Substitutions in a nanobody against a DUF4177 domain-containing protein

Our target is a DUF4177 domain-containing protein from Verrucomicrobiota.

The target sequence: MSLSYKSFVVTVPGLKVKGDDTSTKMSGMISEVLNEQAKFGWELKQITPALIRDGALQKVILTMEKEVKKSKD

The starting nanobody, numbered sequentially rather than by an antibody scheme: QVQLVESGGGLVQAGGSLRLSCAASGSIADALQVGWYRQAPGKQRELVAAIVKGFPPDYADSVKGRFTLSRDNAKNTVYLQMNSLKPEDTAVYYCNVLRGTSYWGQGTQVTVSS

Folding the sequences together gives this model.
Amino acid sequence: MSLSYKSFVVTVPGLKVKGDDTSTKMSGMISEVLNEQAKFGWELKQITPALIRDGALQKVILTMEKEVKKSKD
Amino acid sequence: QVQLVESGGGLVQAGGSLRLSCAASGSIADALQVGWYRQAPGKQRELVAAIVKGFPPDYADSVKGRFTLSRDNAKNTVYLQMNSLKPEDTAVYYCNVLRGTSYWGQGTQVTVSS
């Protein structure tokens, strides 16, 4: 048994329409990705803020972990 | 905004193959995730295969080894090659692109007869 890691960036563009809530969009995107990647066996290890622009968090880094079986070992 | 149009579905006998295509009206090169979901009657929609930007495709266990997800960024198209089809693969297949928000196609029916 060994652990595998991946880190990727979730980016939400700045406000495009008056009334947009970038934080709500970011939260929704993170939840969607986490829930779907969990079905492939990935677990969230850390969320790292990566870019704040115009008072809103626009990029985060998701670091995920997966337990990988070595089929030949 | 991105519009997605699926094609390639249909009726096929078990053991057969189908290739699904999803044409996007806008660029998918910078999408966080592209993939395919499916929903069988009476069941919840489930993730079948996805590519997170910068990583190889991942697959649900039930399709691993039989399905191959790919994309052509120049054509803004996502493909799902489905081989060795089984009756339990019968579902409506939806293309999904995650870029700022989730974009969904209207779905294409895949029916696998025994």

Every structure and effect on binding I describe is a computed best guess, and none has been measured.

The first step is p.Tyr59Leu + p.Thr101Leu, in the binder's CDR2 and CDR3 loops, and this variant loses predicted affinity. Neither it nor the starting design can be placed reliably on the target, so contacts offer no explanation. The starting design remains the current lead.

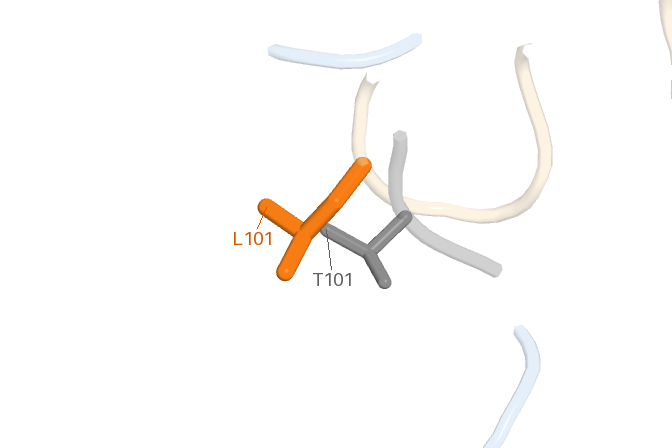
Here is p.Thr101Leu, old side chain gray and new one orange, with no target residue near enough to appear in blue. Each close-up shows one of several predicted models, with close polar atoms joined by dashes; the description keeps to bonds found in a majority of the models.

A note on p.Gln33Met, in CDR1: predicted binding goes up sharply. The binder now settles into a definite position, with its Met33 against Val33 and Glu36 on the target's helix. I infer that a flexible, nonpolar side chain suits this patch better than an amide. This becomes the current lead.

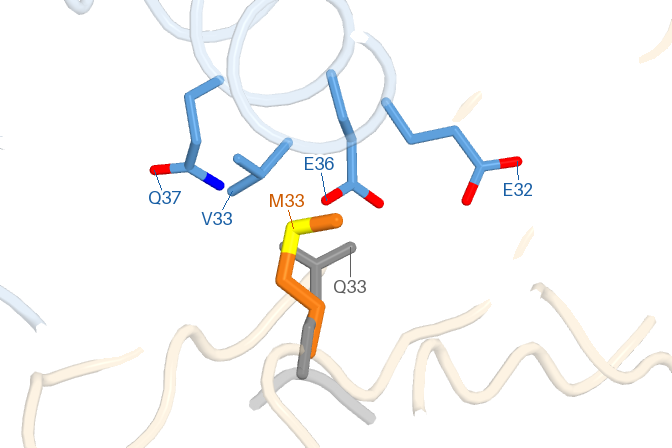
We see p.Gln33Met beside target Glu32, Val33, Glu36 and Gln37.

The way I see it, p.Phe55Gly, in CDR2, is a large predicted loss for binding. The phenylalanine lies along Lys6, Ser7 and Phe8 of a target strand, and with glycine the binder has no clear placement. Removing the side chain probably costs that support and loosens the loop.

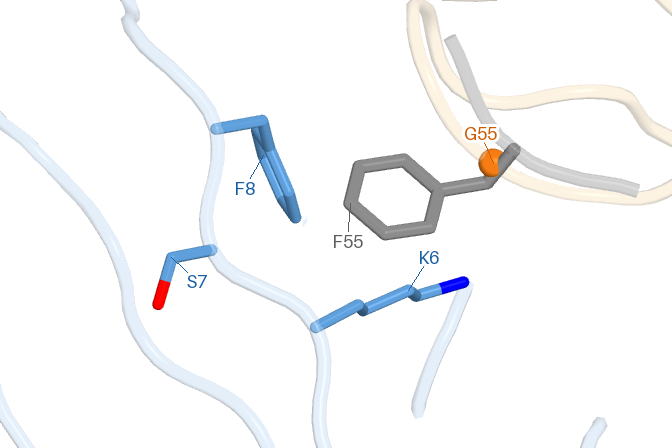
Overlaid on the earlier pose, p.Phe55Gly appears with target Lys6, Ser7 and Phe8.

The p.Tyr59Trp variant loses a great deal of modelled affinity. Tyrosine and tryptophan both merely graze target Phe40, so the contacts do not explain the drop.

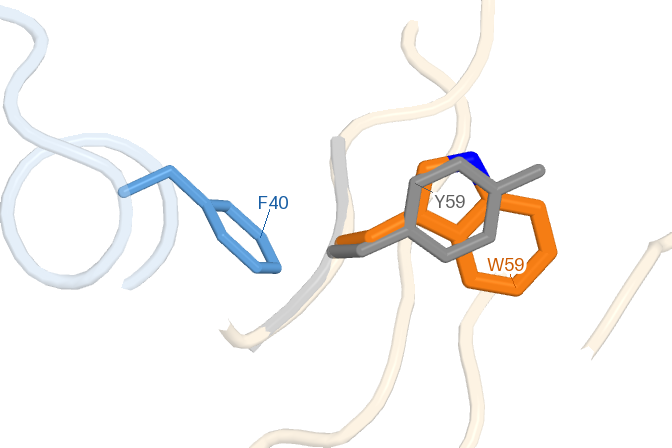
This is p.Tyr59Trp near target Phe40.

On p.Phe55Asp, note that computed binding goes far down. The ring's contacts with the target strand give way to an uncertain placement of the whole binder. Aspartate may be too short to cover this surface, and its charge costly beside target Phe8, even with a lysine nearby.

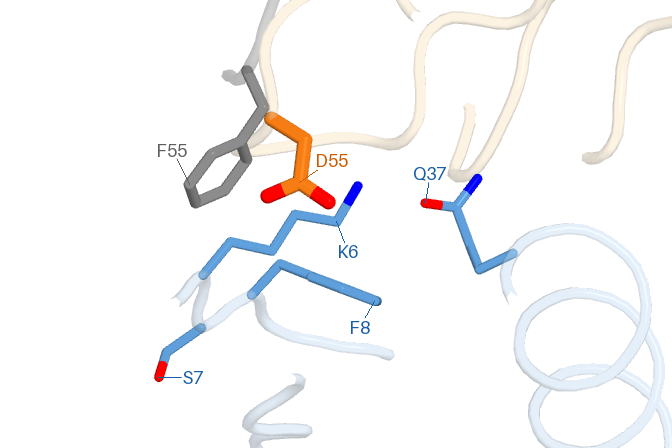
The earlier pose carries p.Phe55Asp beside target Lys6, Ser7, Phe8 and Gln37.

I read p.Leu32Glu + p.Ser102Met, in CDR1 and CDR3, as a large loss for predicted binding. Binder Leu32 nestles among target Phe8, Val10, Met29 and Val33, while binder Ser102 hydrogen-bonds to target Glu32. The variant finds no dependable position. Charge in a greasy patch could be responsible, as could the missing hydrogen bond, and this step cannot separate them.

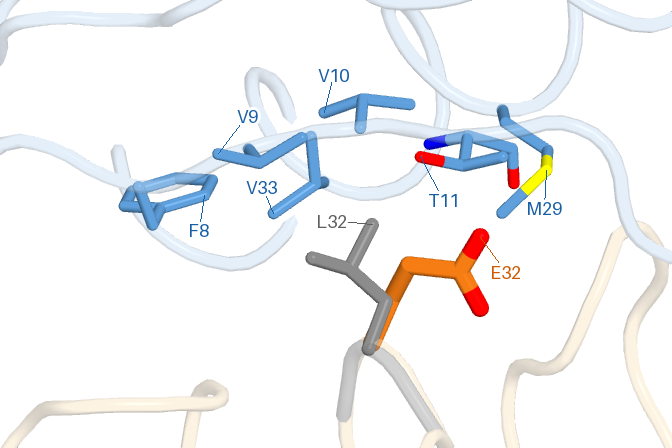
Set on the earlier pose, p.Leu32Glu faces target Phe8, Val10, Met29 and Val33.

The p.Asp58Glu variant, altered in CDR2, gains predicted affinity. Both acids form salt bridges with target Lys6 and Lys66, rest against its Phe40 and hydrogen-bond to its Trp42. Glutamate also packs against that tryptophan, so its extra methylene plausibly improves the fit. We carry it forward.

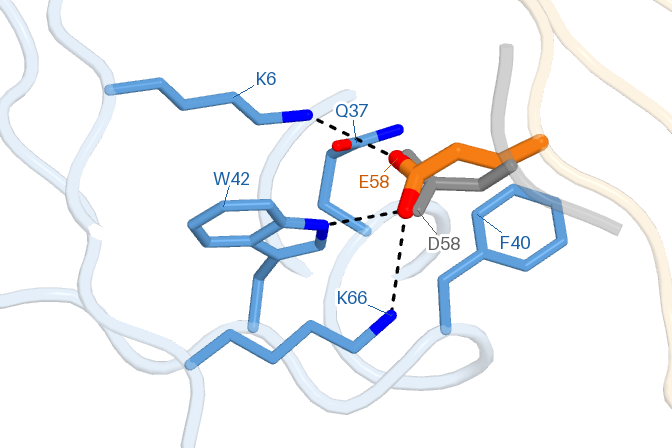
Target Lys6, Phe40, Trp42 and Lys66 surround p.Asp58Glu.

A note on p.Gly100Gln, in CDR3: expected binding falls steeply. Glycine sits at the fringe of target Pro13, Lys25 and Met29. Glutamine presses on that proline, while binder Arg99 loses its own contact there, which suggests that the long side chain disturbs the loop.

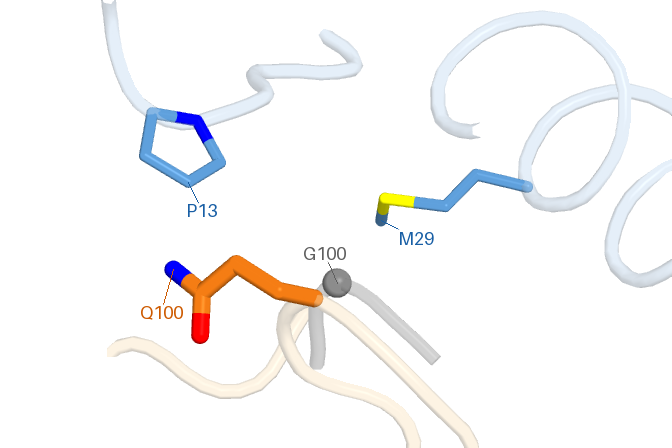
Here p.Gly100Gln is drawn with target Pro13 and Met29.

To my eye, p.Phe55Gln + p.Tyr59His is a gain for modelled binding. Binder Gln55 keeps the packing against target Lys6 and Phe8 and adds a hydrogen bond to the backbone of target Ser7. Histidine, like tyrosine, only brushes target Phe40. The new bond is an attractive explanation, but neither substitution is tested alone. Both enter the current lead.

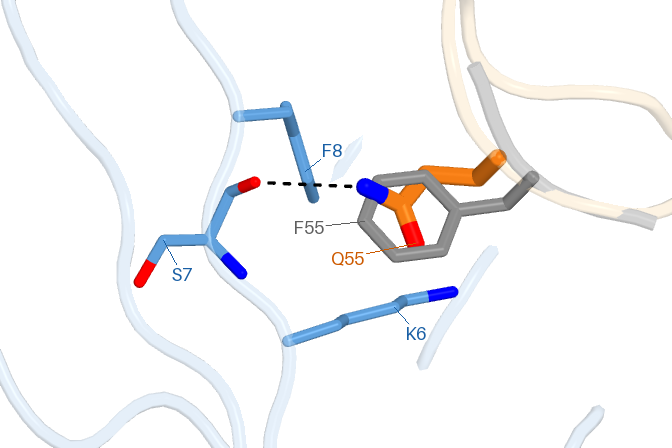
We see p.Phe55Gln alongside target Lys6, Ser7 and Phe8.

The p.Leu98Val variant, changed in CDR3, loses much of its predicted affinity. Leucine lies against target Glu32, which valine hardly reaches. A shorter side chain that branches near the backbone seems poorly shaped to span the gap to the helix.

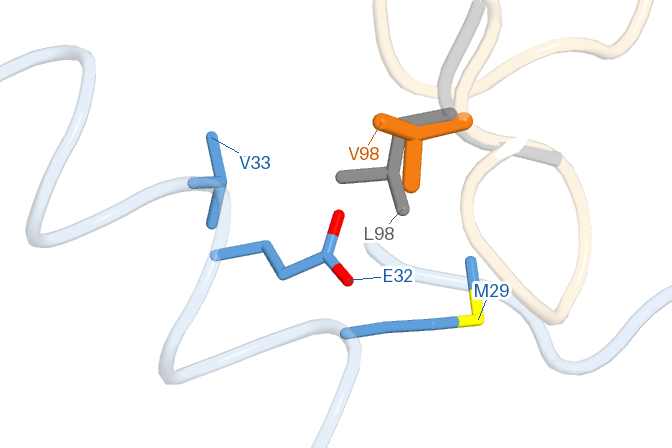
This view places p.Leu98Val by target Met29, Glu32 and Val33.

For p.Ala50Leu, in CDR2, computed binding goes up. Either side chain touches target Phe40, but the neighbours shift. Binder Met33 now reaches target Glu32, binder Val52 meets target Val33, and binder Glu58 hydrogen-bonds to target Gln37, although binder Ser102 gives up its bond to target Glu32. The added bulk may seat the binder better along the helix, and this becomes the current lead.

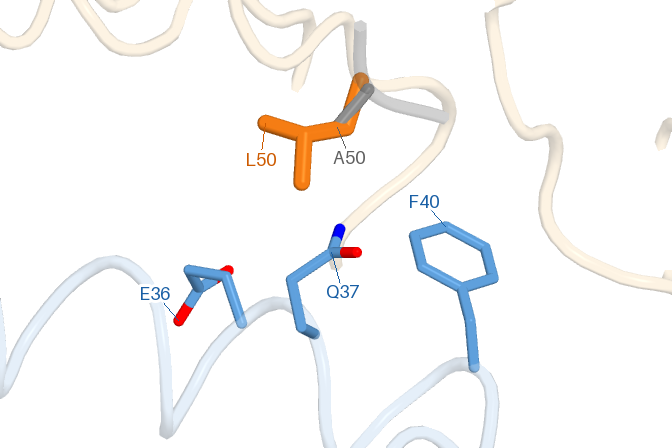
Target Glu36, Gln37 and Phe40 accompany p.Ala50Leu.

As I see it, p.Glu58Val is a major predicted loss for binding. Glutamate has a salt bridge to target Lys6, hydrogen bonds to target Gln37 and Trp42, and contact with target Phe40. Valine's side chain can make none of those polar links, which is probably why the binder no longer docks convincingly.

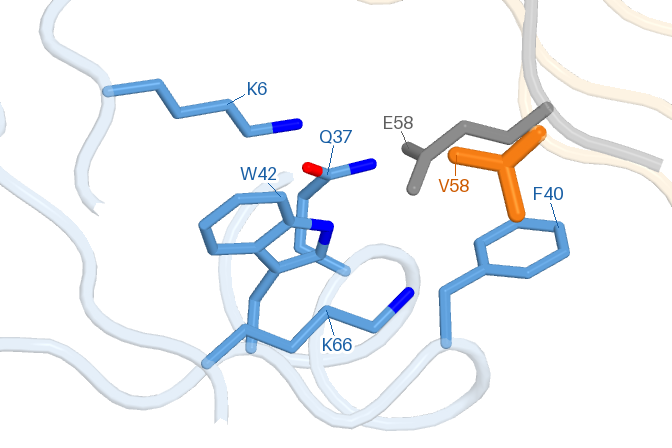
On the earlier pose, p.Glu58Val sits among target Lys6, Gln37, Phe40 and Trp42.

The p.Glu58Asp + p.Ser102Gln variant suffers a large drop in modelled affinity. Aspartate holds on to target Lys6 and Phe40 but loses the hydrogen bonds to target Gln37 and Trp42. Binder Gln102 gains one to target Glu32, which serine only skims. I suspect the shorter acid, though the glutamine may contribute.

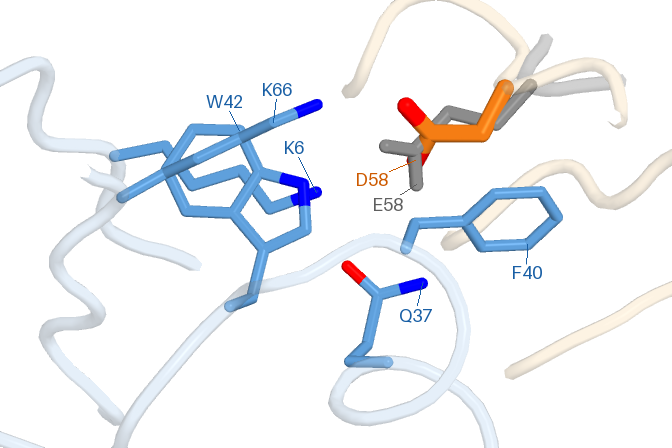
Here is p.Glu58Asp with target Lys6, Gln37, Phe40 and Trp42.

A note on p.Gly100Ala: predicted binding stays about where it is. Alanine turns glycine's glancing contacts with target Pro13 and Lys25 into closer packing, while binder Leu98 loses target Met29. These changes may cancel, and the current lead keeps glycine.

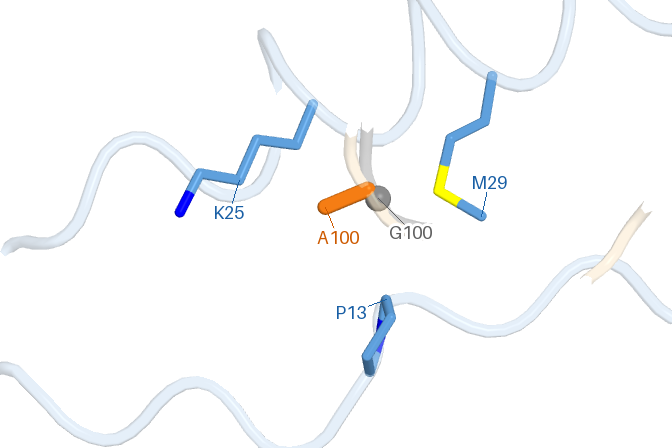
Target Pro13, Lys25 and Met29 frame p.Gly100Ala.

I take p.Leu98Phe as essentially a non-event for computed binding. The ring covers target Met29 and Glu32 as leucine does. Binder Glu58 gains packing against target Trp42, but binder Leu32 and Arg99 lose target Phe8 and Pro13, respectively. It looks like an even trade, and leucine stays.

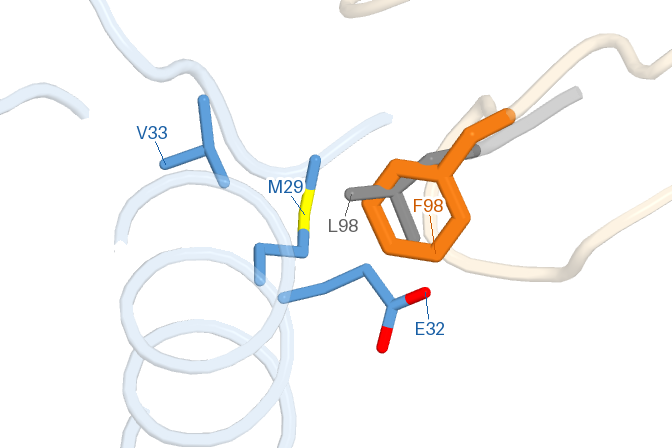
We see p.Leu98Phe opposite target Met29, Glu32 and Val33.

The p.Leu98Asn + p.Arg99Trp variant loses predicted affinity. Asparagine exchanges leucine's packing against target Met29 and Glu32 for a hydrogen bond to that glutamate, and tryptophan scarcely meets target Pro13, where arginine rests. Binder Leu32 also loses target Phe8, and binder Val52 loses target Val33. Looser packing is a likely cause, but I cannot assign it to either substitution.

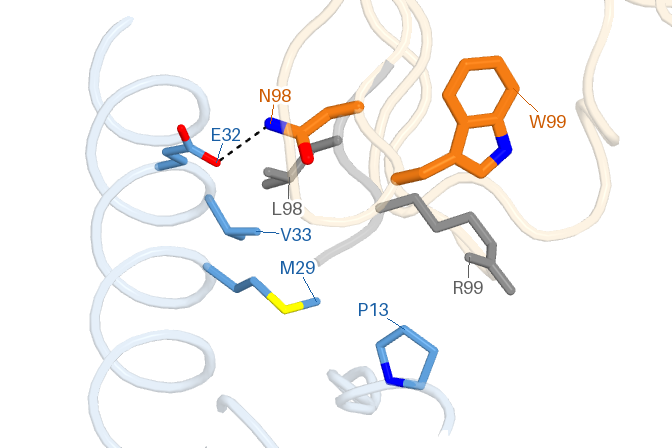
Together, p.Leu98Asn + p.Arg99Trp appear with target Pro13, Met29, Glu32 and Val33.

On p.Lys53Phe, in CDR2, expected binding roughly stays put. Lysine only grazes target Phe8, and phenylalanine grazes target Phe8 and Val9. The position seems peripheral, and we keep lysine.

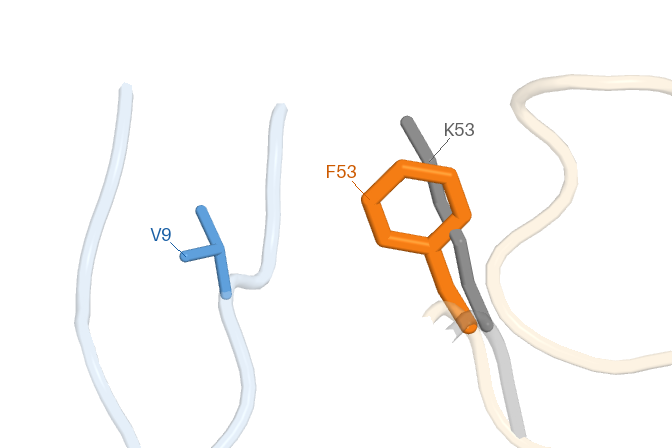
This is p.Lys53Phe near target Val9.

The way I see it, p.Leu32Ser makes little difference to predicted binding. Of leucine's hydrophobic partners on the target, serine retains only Val10, and binder Val52 loses target Val33. However, serine hydrogen-bonds to the backbone of target Thr11, which may compensate. The current lead is unchanged.

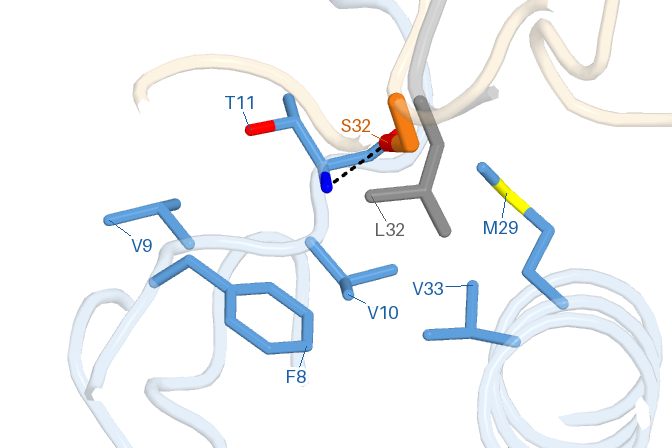
Target Phe8, Val10, Thr11, Met29 and Val33 surround p.Leu32Ser.

The best design overall therefore carries p.Gln33Met + p.Ala50Leu + p.Phe55Gln + p.Asp58Glu + p.Tyr59His. It is predicted to bind far better than the start, with a confidently modelled interface.

Its sequence is: QVQLVESGGGLVQAGGSLRLSCAASGSIADALMVGWYRQAPGKQRELVALIVKGQPPEHADSVKGRFTLSRDNAKNTVYLQMNSLKPEDTAVYYCNVLRGTSYWGQGTQVTVSS

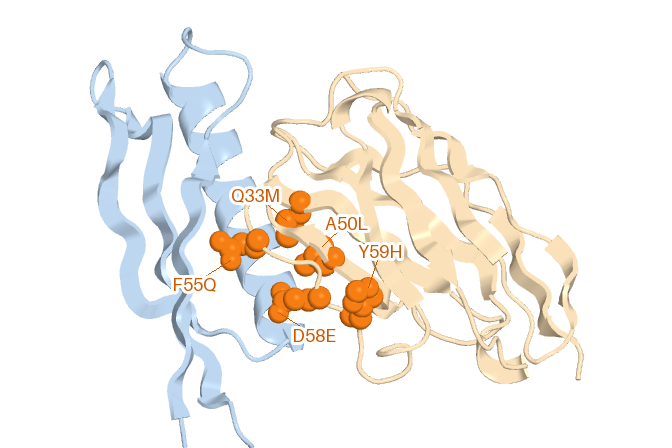
The whole complex shows the target in pale blue and the binder in pale orange, with substituted side chains as orange spheres.

So what does this target want? Along its helix, the predictions favor substantial nonpolar side chains: methionine at binder position 33, leucine at 50, and leucine or phenylalanine at 98. Binder Val52 and the framework residues Tyr37 and Leu47 also meet this helix, and binder Arg99 rests on target Pro13, though no step isolates their contributions.

The predictions also favor polar groups with enough reach. Glutamate at binder position 58 links target Lys6, Gln37 and Trp42. Binder position 55 suits a sizeable uncharged side chain along the target strand, with glutamine doing best in the company of binder His59. Binder position 32 accepts either leucine's packing or serine's hydrogen bond, and position 100 is best kept small.

On the binder, the predictions argue against glycine or aspartate at 55, valine at 58 or 98, tryptophan at 59 and glutamine at 100. Glutamate at 32 is suspect too, although we see it only alongside another substitution.